# Nanobody recognition of a Serratia tail fiber assembly protein

The site on this *Serratia* tail fiber assembly protein mixes aromatic and aliphatic side chains with acidic ones, spread over helices, strands and loops. A binder must cover the nonpolar surface without stranding charges or backbone polar groups that would otherwise meet water. Every structure and outcome here is computed, and no binding has been measured.

Target sequence: MANEYDDVKQKYFSARFFVETDKNSYVVGMFVACTAIEIEQYESAKLTEVSAKVYESIGENSQYVNGEVVQGEPRIVPLTKESADAVRQSLIELAVQSISVINLKLQAGRNLTSPEKAKLNSVLDYIDELSAIDTSKAPDITLPKIPD

Starting nanobody: QVQLVESGGGSVQAGGSLRLSCAASGNIRSLRLMGWFRQGPGKEREGVASISTGDGSTYYTDSVKGRFTISQDNAKNTIYLQMNSLKPEDTAMYFCAGVGFYRTGRRFRKPEFYWGRGTQVTVSS

Computed backbone of the complex, before any changes:
Amino acid sequence: MANEYDDVKQKYFSARFFVETDKNSYVVGMFVACTAIEIEQYESAKLTEVSAKVYESIGENSQYVNGEVVQGEPRIVPLTKESADAVRQSLIELAVQSISVINLKLQAGRNLTSPEKAKLNSVLDYIDELSAIDTSKAPDITLPKIPD
Amino acid sequence: QVQLVESGGGSVQAGGSLRLSCAASGNIRSLRLMGWFRQGPGKEREGVASISTGDGSTYYTDSVKGRFTISQDNAKNTIYLQMNSLKPEDTAMYFCAGVGFYRTGRRFRKPEFYWGRGTQVTVSS
Repeated sequence: MANEYDDVKQKYFSARFFVETDKNSYVVGMFVACTAIEIEQYESAKLTEVSAKVYESIGENSQYVNGEVVQGEPRIVPLTKESADAVRQSLIELAVQSISVINLKLQAGRNLTSPEKAKLNSVLDYIDELSAIDTSKAPDITLPKIPD
Repeated sequence: QVQLVESGGGSVQAGGSLRLSCAASGNIRSLRLMGWFRQGPGKEREGVASISTGDGSTYYTDSVKGRFTISQDNAKNTIYLQMNSLKPEDTAMYFCAGVGFYRTGRRFRKPEFYWGRGTQVTVSS
């Protein structure tokens, strides 16, 4: 029987691991270098190199302090334009998926029931509302919840 | 999912040569490092050689430097291990391994490690 061998040092060959932390030491970026060009890029960006063991231990709300990972309090992260754009796009995709059966009925030329017409219009109004939000005003924006 | 399939193992006299192959299939875009591990009788599994699939840079454990060469054929998604000047101490099950690195925005997910089933190399004195 071959031994299942999980030696963290040997698991990743020559990969090197880097993190970016914010002013409160929360890990906000995780990066892997597999080439010399990537190493130069991450060192030039002044990212912090960490061991594979440290890298594997990082989870949600982890902080990197004095060479160790600790679990921090859930952080409050203000929306940026970039993150608001990403969340908006995700919400649009979920909304479209929620009417996928209705869309199939329309493609097949079938009539929709009154509840189906209401759902379709509700989802389309929601997508219009999302699309109208000026995400450049983040964090002073509100992304509405997907309708039921 | 990634699958790794090794070939090329066998028996050879000391001083001889063998070439191992490892073909990767599946979602191979995530494979950024590939390489070889080995496990000899009564020994723990050890890394032998690796290659970065992006720029071709290679690394070797000290005991095989100058004797083994890792290379890749990106068109076939295959890596090779050319083993020259083989010694009885090189007798082992050789495993192809790959490391998948996935990215979502600025955070990578934890790396995923893939193993082949292994191919036996036996070097007789």

Numbering runs sequentially along each chain, not by an antibody scheme. All mutations are in the binder, and each design is made from and compared with the incumbent, the best design so far. The starting nanobody has no reliably predicted binding pose.

## The three CDR loops

The first design, S52M+V99M, puts methionines in CDR2 and CDR3, at positions with no assignable contacts. The calculation disfavors it. The pose remains uncertain, so neither mutation can be singled out.

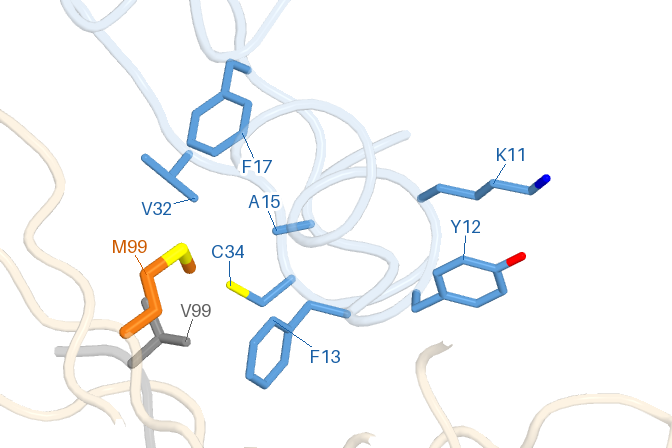
V99M among target Lys11, Tyr12, Phe13, Ala15, Phe17, Val32 and Cys34, with the old side chain gray, the new one orange and target residues blue. Here and below, any dashes link polar atoms that lie close in one sampled model; the discussion ignores those that don't recur across predictions.

F101K exchanges a CDR3 aromatic ring, also without known partners, for a flexible cation. It is disfavored, and again no dependable pose emerges. Losing nonpolar surface may be the cost, though no contacts confirm this.

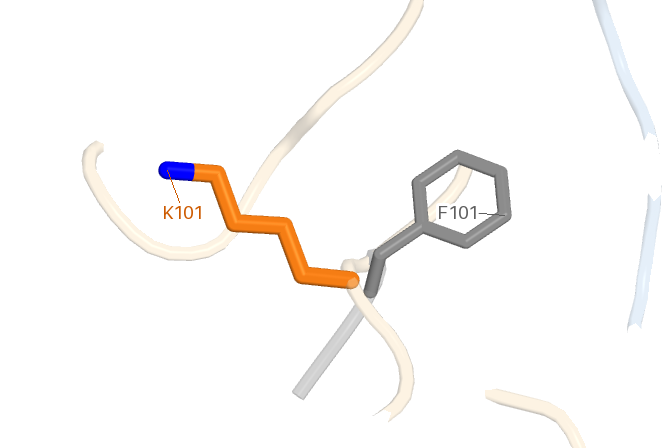
F101K, with the old binder laid onto the new pose and no target residue near enough to draw.

R32T+R107P removes arginines from CDR1 and CDR3, neither with an established contact. The pair is disfavored. Proline restricts the backbone and two positive charges disappear, but the unresolved pose gives no basis for choosing a cause.

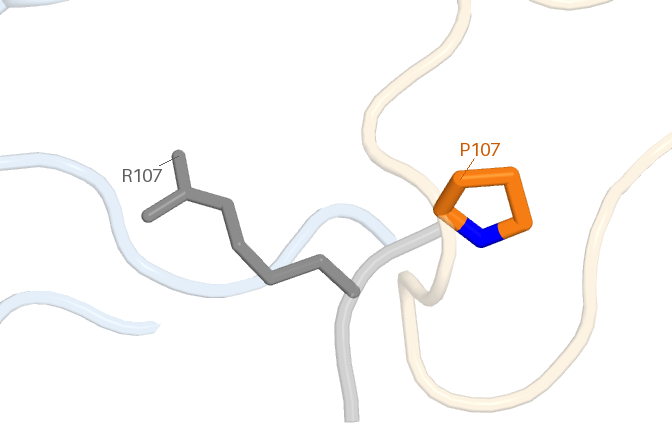
R107P, with the old binder laid onto the new pose and no target residue within drawing range.

R32M replaces only the CDR1 arginine, keeping a long side chain but dropping its charge. The calculation disfavors it, and the binder's placement is still too uncertain to say why.

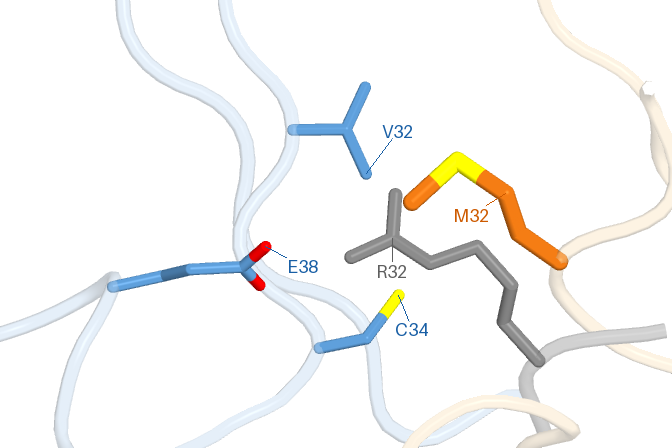
R32M beside target Val32, Cys34 and Glu38.

## CDR1 and CDR3 side chains

L33F+K110N changes a CDR1 leucine and a CDR3 lysine, both without defined partners. It is strongly favored and becomes the incumbent. A clear pose appears, with Phe33 against target Phe13, Ser14, Ala15 and Cys34, while Asn110 rests on target Glu56 and hydrogen bonds to its backbone. Either mutation could contribute.

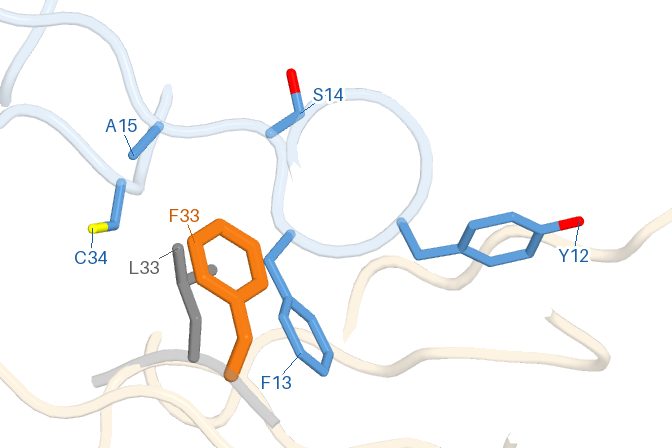
L33F beside target Tyr12, Phe13, Ser14, Ala15 and Cys34.

F33L restores leucine at that Phe13–Ala15 loop and Cys34 of the target, while keeping Asn110. The calculation strongly disfavors the reversion. The pose dissolves, so Asn110 is insufficient without Phe33, whose broad, flat ring probably covers this patch better than a branched chain.

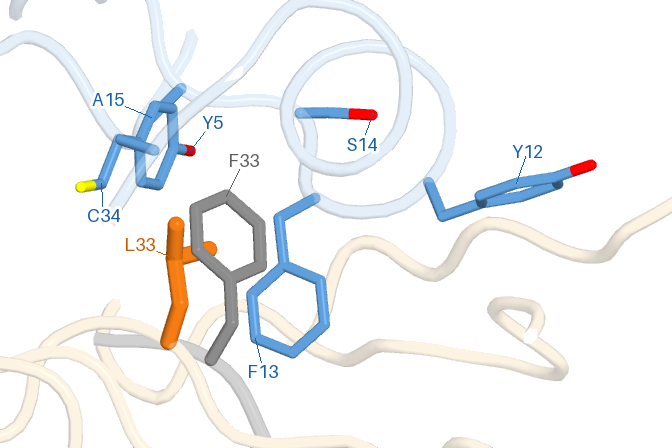
F33L among target Tyr5, Tyr12, Phe13, Ser14, Ala15 and Cys34.

R32D+T104G alters binder Arg32, which touches target Cys34 and forms a salt bridge with Glu38, and CDR3 Thr104, which has no persistent contact. This design is strongly disfavored and loses its defined pose. Charge reversal and added loop flexibility are both possible causes.

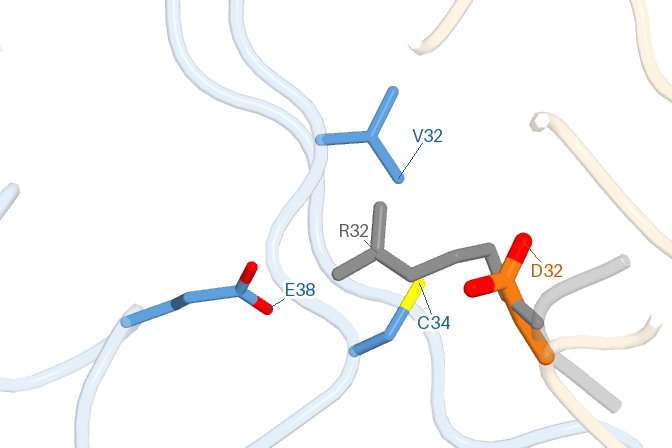
R32D beside target Val32, Cys34 and Glu38.

In CDR3, Phe108 lies against target Phe31 and Val32, and its backbone hydrogen bonds to Met30 and Tyr55. F108L is strongly disfavored by the calculation. No reliable pose survives, suggesting that hydrophobicity alone cannot replace the ring's size and shape.

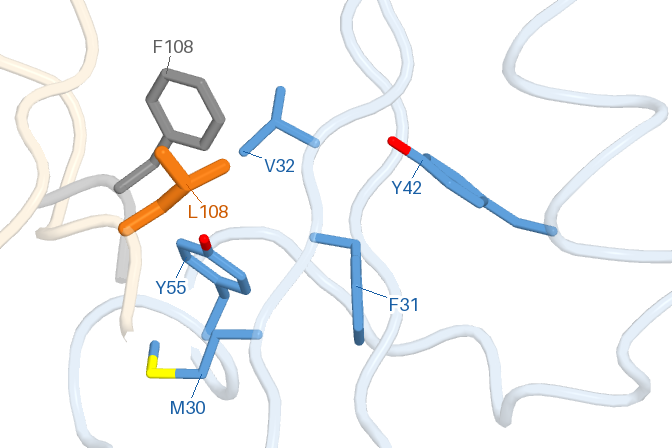
F108L among target Met30, Phe31, Val32, Tyr42 and Tyr55.

R29S+T104G shortens two side chains, in CDR1 and CDR3, that make no lasting contact with the target. The calculation disfavors it by a wide margin, and the pose is lost. Contacts do not explain this, although glycine might loosen CDR3.

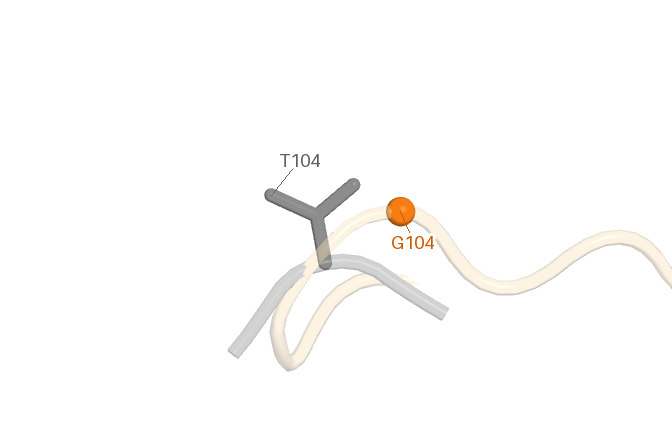
T104G, with no target residue close enough to draw.

R32D alone reverses the charge of the residue that meets target Cys34 and Glu38. It is favored and carried forward. Asp32 keeps the Cys34 contact but gives up the salt bridge. Binder Ser52 and Asp55 gain hydrogen bonds to the backbones of target Cys34 and Ala36, and binder Phe101 reaches target Ala15. Meanwhile, binder Phe37 leaves target Tyr12, and binder Arg106 loses its bonds to target Glu20 and Met30.

The gain may come from this reseating of the loops. The result also points to Thr104's replacement as the liability in R32D+T104G.

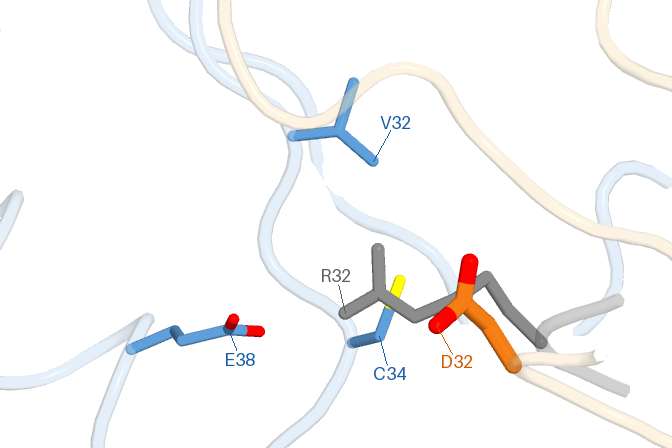
The single mutation R32D beside target Val32, Cys34 and Glu38.

## CDR3 along the target's Val28–Val32 strand

R103S shortens an arginine that pairs its backbone with target Val32, lies against Val32, Cys34 and Glu38, and forms a salt bridge with Glu38. The calculation strongly disfavors it. Ser103 holds no stable contact, and binder Thr104 leaves target Phe31, though binder Thr61 gains Tyr12. Serine presumably lacks both the reach and the charge this position needs.

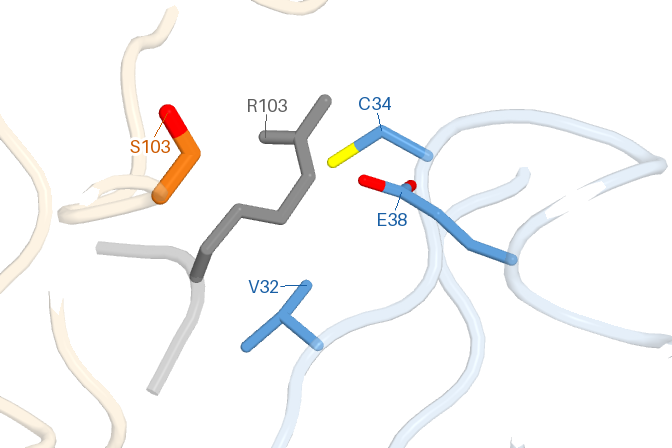
R103S beside target Val32, Cys34 and Glu38.

R103S+T104G removes the same arginine together with Thr104, which in this incumbent touches target Phe31. It is also strongly disfavored, now with no trustworthy pose. Glycine does not compensate for the missing arginine.

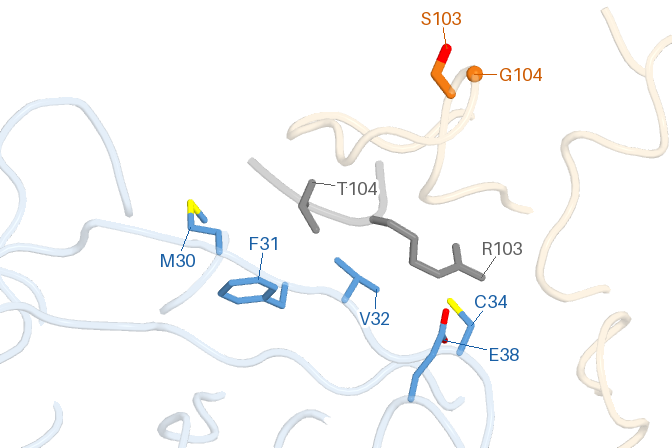
R103S+T104G laid onto the earlier design's pose, with target Met30, Phe31, Val32, Cys34 and Glu38.

R106G deletes a side chain that only grazes target Val28, Met30 and Ile58. The calculation is essentially indifferent, and the incumbent stays. Gly106 makes no persistent contact, while binder Phe37 and Thr61 engage target Tyr12. The arginine appears to contribute little.

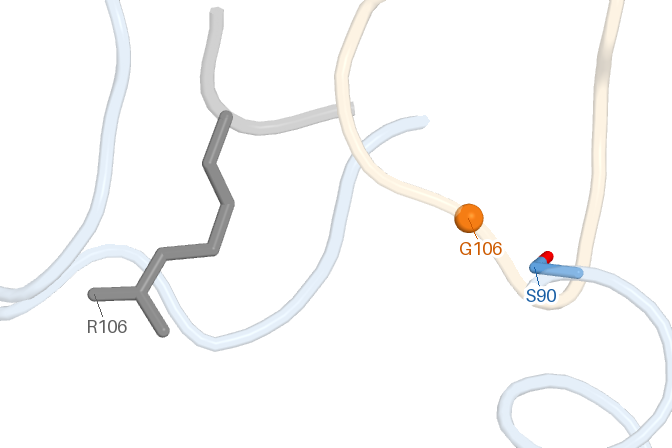
R106G near target Ser90, with the old binder laid onto the new pose.

F108E places a carboxylate at Phe108, which now rests on target Tyr55 and Glu56 and pairs its backbone with Ile58. It is strongly disfavored. The pose shifts and Glu108 touches target Met30, while binder Arg103 loses its backbone bond to Val32 and its packing on Glu38, and binder Thr104 leaves Phe31. Losing the ring probably matters, perhaps compounded by repulsion from target Glu56.

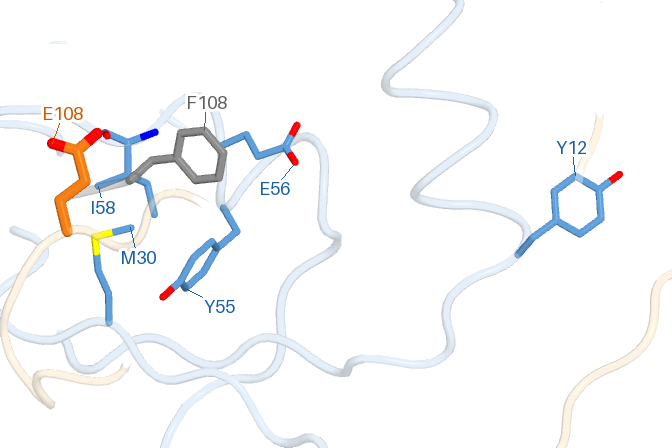
F108E with target Tyr12, Met30, Tyr55, Glu56 and Ile58.

T104G+G105T swaps two neighbors: Thr104, touching target Phe31, and Gly105, whose backbone bonds to Met30. The calculation favors the swap, which becomes the incumbent. Both positions now make backbone hydrogen bonds with target Met30, and binder Thr61 packs against and bonds to target Tyr12. Binder Arg103 trades its backbone pairing with target Val32 for another hydrogen bond to that backbone and leaves Cys34, while binder Phe33 leaves Ala15.

Every earlier design containing T104G was disfavored. Moving the glycine, instead of creating two in a row, may let the loop fit the strand without becoming slack, but neither mutation is isolated.

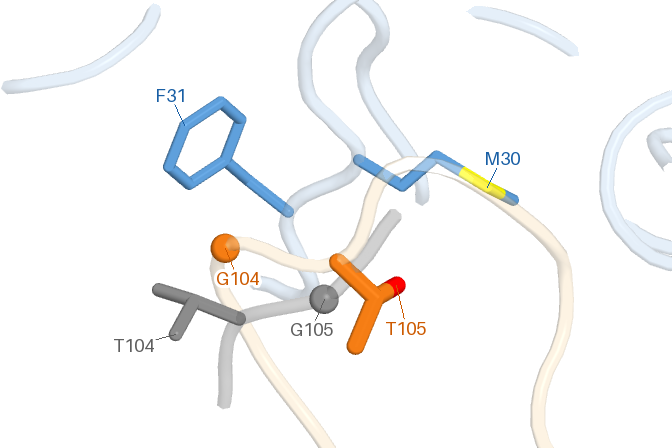
T104G+G105T beside target Met30 and Phe31.

F108N substitutes a small amide for Phe108, still on target Tyr55 and Glu56 with its backbone bonded to Ile58. It is disfavored. Asn108 touches target Glu56 and bonds to its backbone, but the Tyr55 and Ile58 contacts go, as does packing of binder Arg103 on target Val32 and binder Phe113 on Glu4. As with leucine and glutamate, the missing ring is the likely cause.

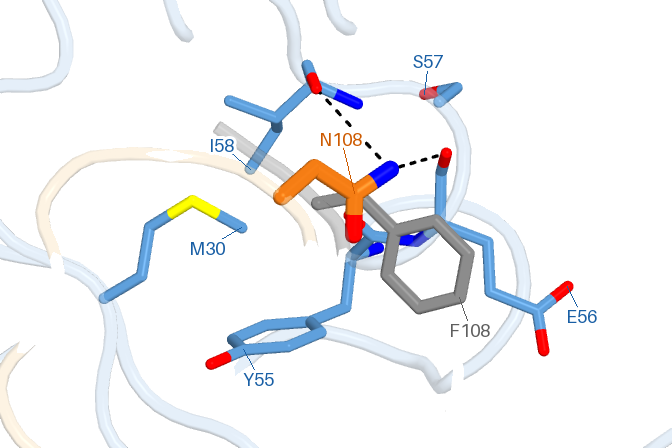
F108N with target Met30, Tyr55, Glu56, Ser57 and Ile58.

## The assembled interface

The best design carries R32D+L33F+T104G+G105T+K110N. The calculation strongly favors it over the start and predicts its interface with confidence.

Final nanobody: QVQLVESGGGSVQAGGSLRLSCAASGNIRSLDFMGWFRQGPGKEREGVASISTGDGSTYYTDSVKGRFTISQDNAKNTIYLQMNSLKPEDTAMYFCAGVGFYRGTRRFRNPEFYWGRGTQVTVSS

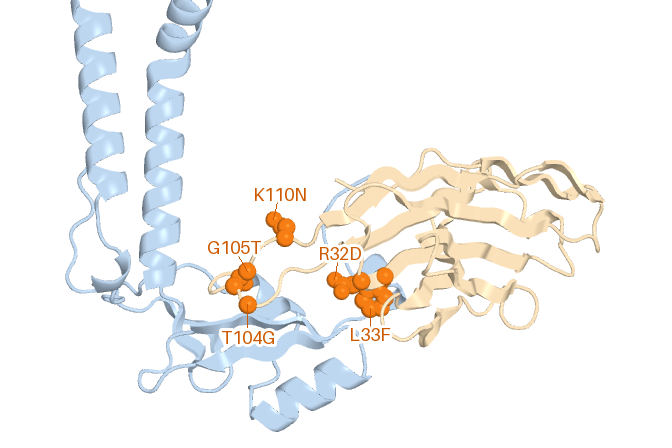
The whole final complex, target pale blue and binder pale orange, with side chains that differ from the start as orange spheres.

## What the target asks of a binder

The predictions favor aromatic coverage in two places: binder Phe33 on target Phe13, Ser14 and Cys34, and binder Phe108 on target Tyr55 and Glu56. In the model, binder Phe37, Ser50, Tyr59 and Thr61 also surround target Tyr12, while binder Phe101 and Phe113 cover target Tyr5 and nearby residues, though these roles are not isolated in a settled pose.

Between the two aromatic anchors, the predictions favor a long cation, Arg103, reaching target Glu38, and Gly104–Thr105 offering backbone hydrogen bonds to target Met30. In a binder carrying Phe33 and Asn110, they prefer aspartate to arginine at position 32, despite the lost salt bridge. The side chain at binder position 106 appears dispensable.

The predictions argue against leucine at binder position 33, against leucine, glutamate or asparagine at 108, against shortening Arg103 to serine, and against adjacent glycines at 104 and 105.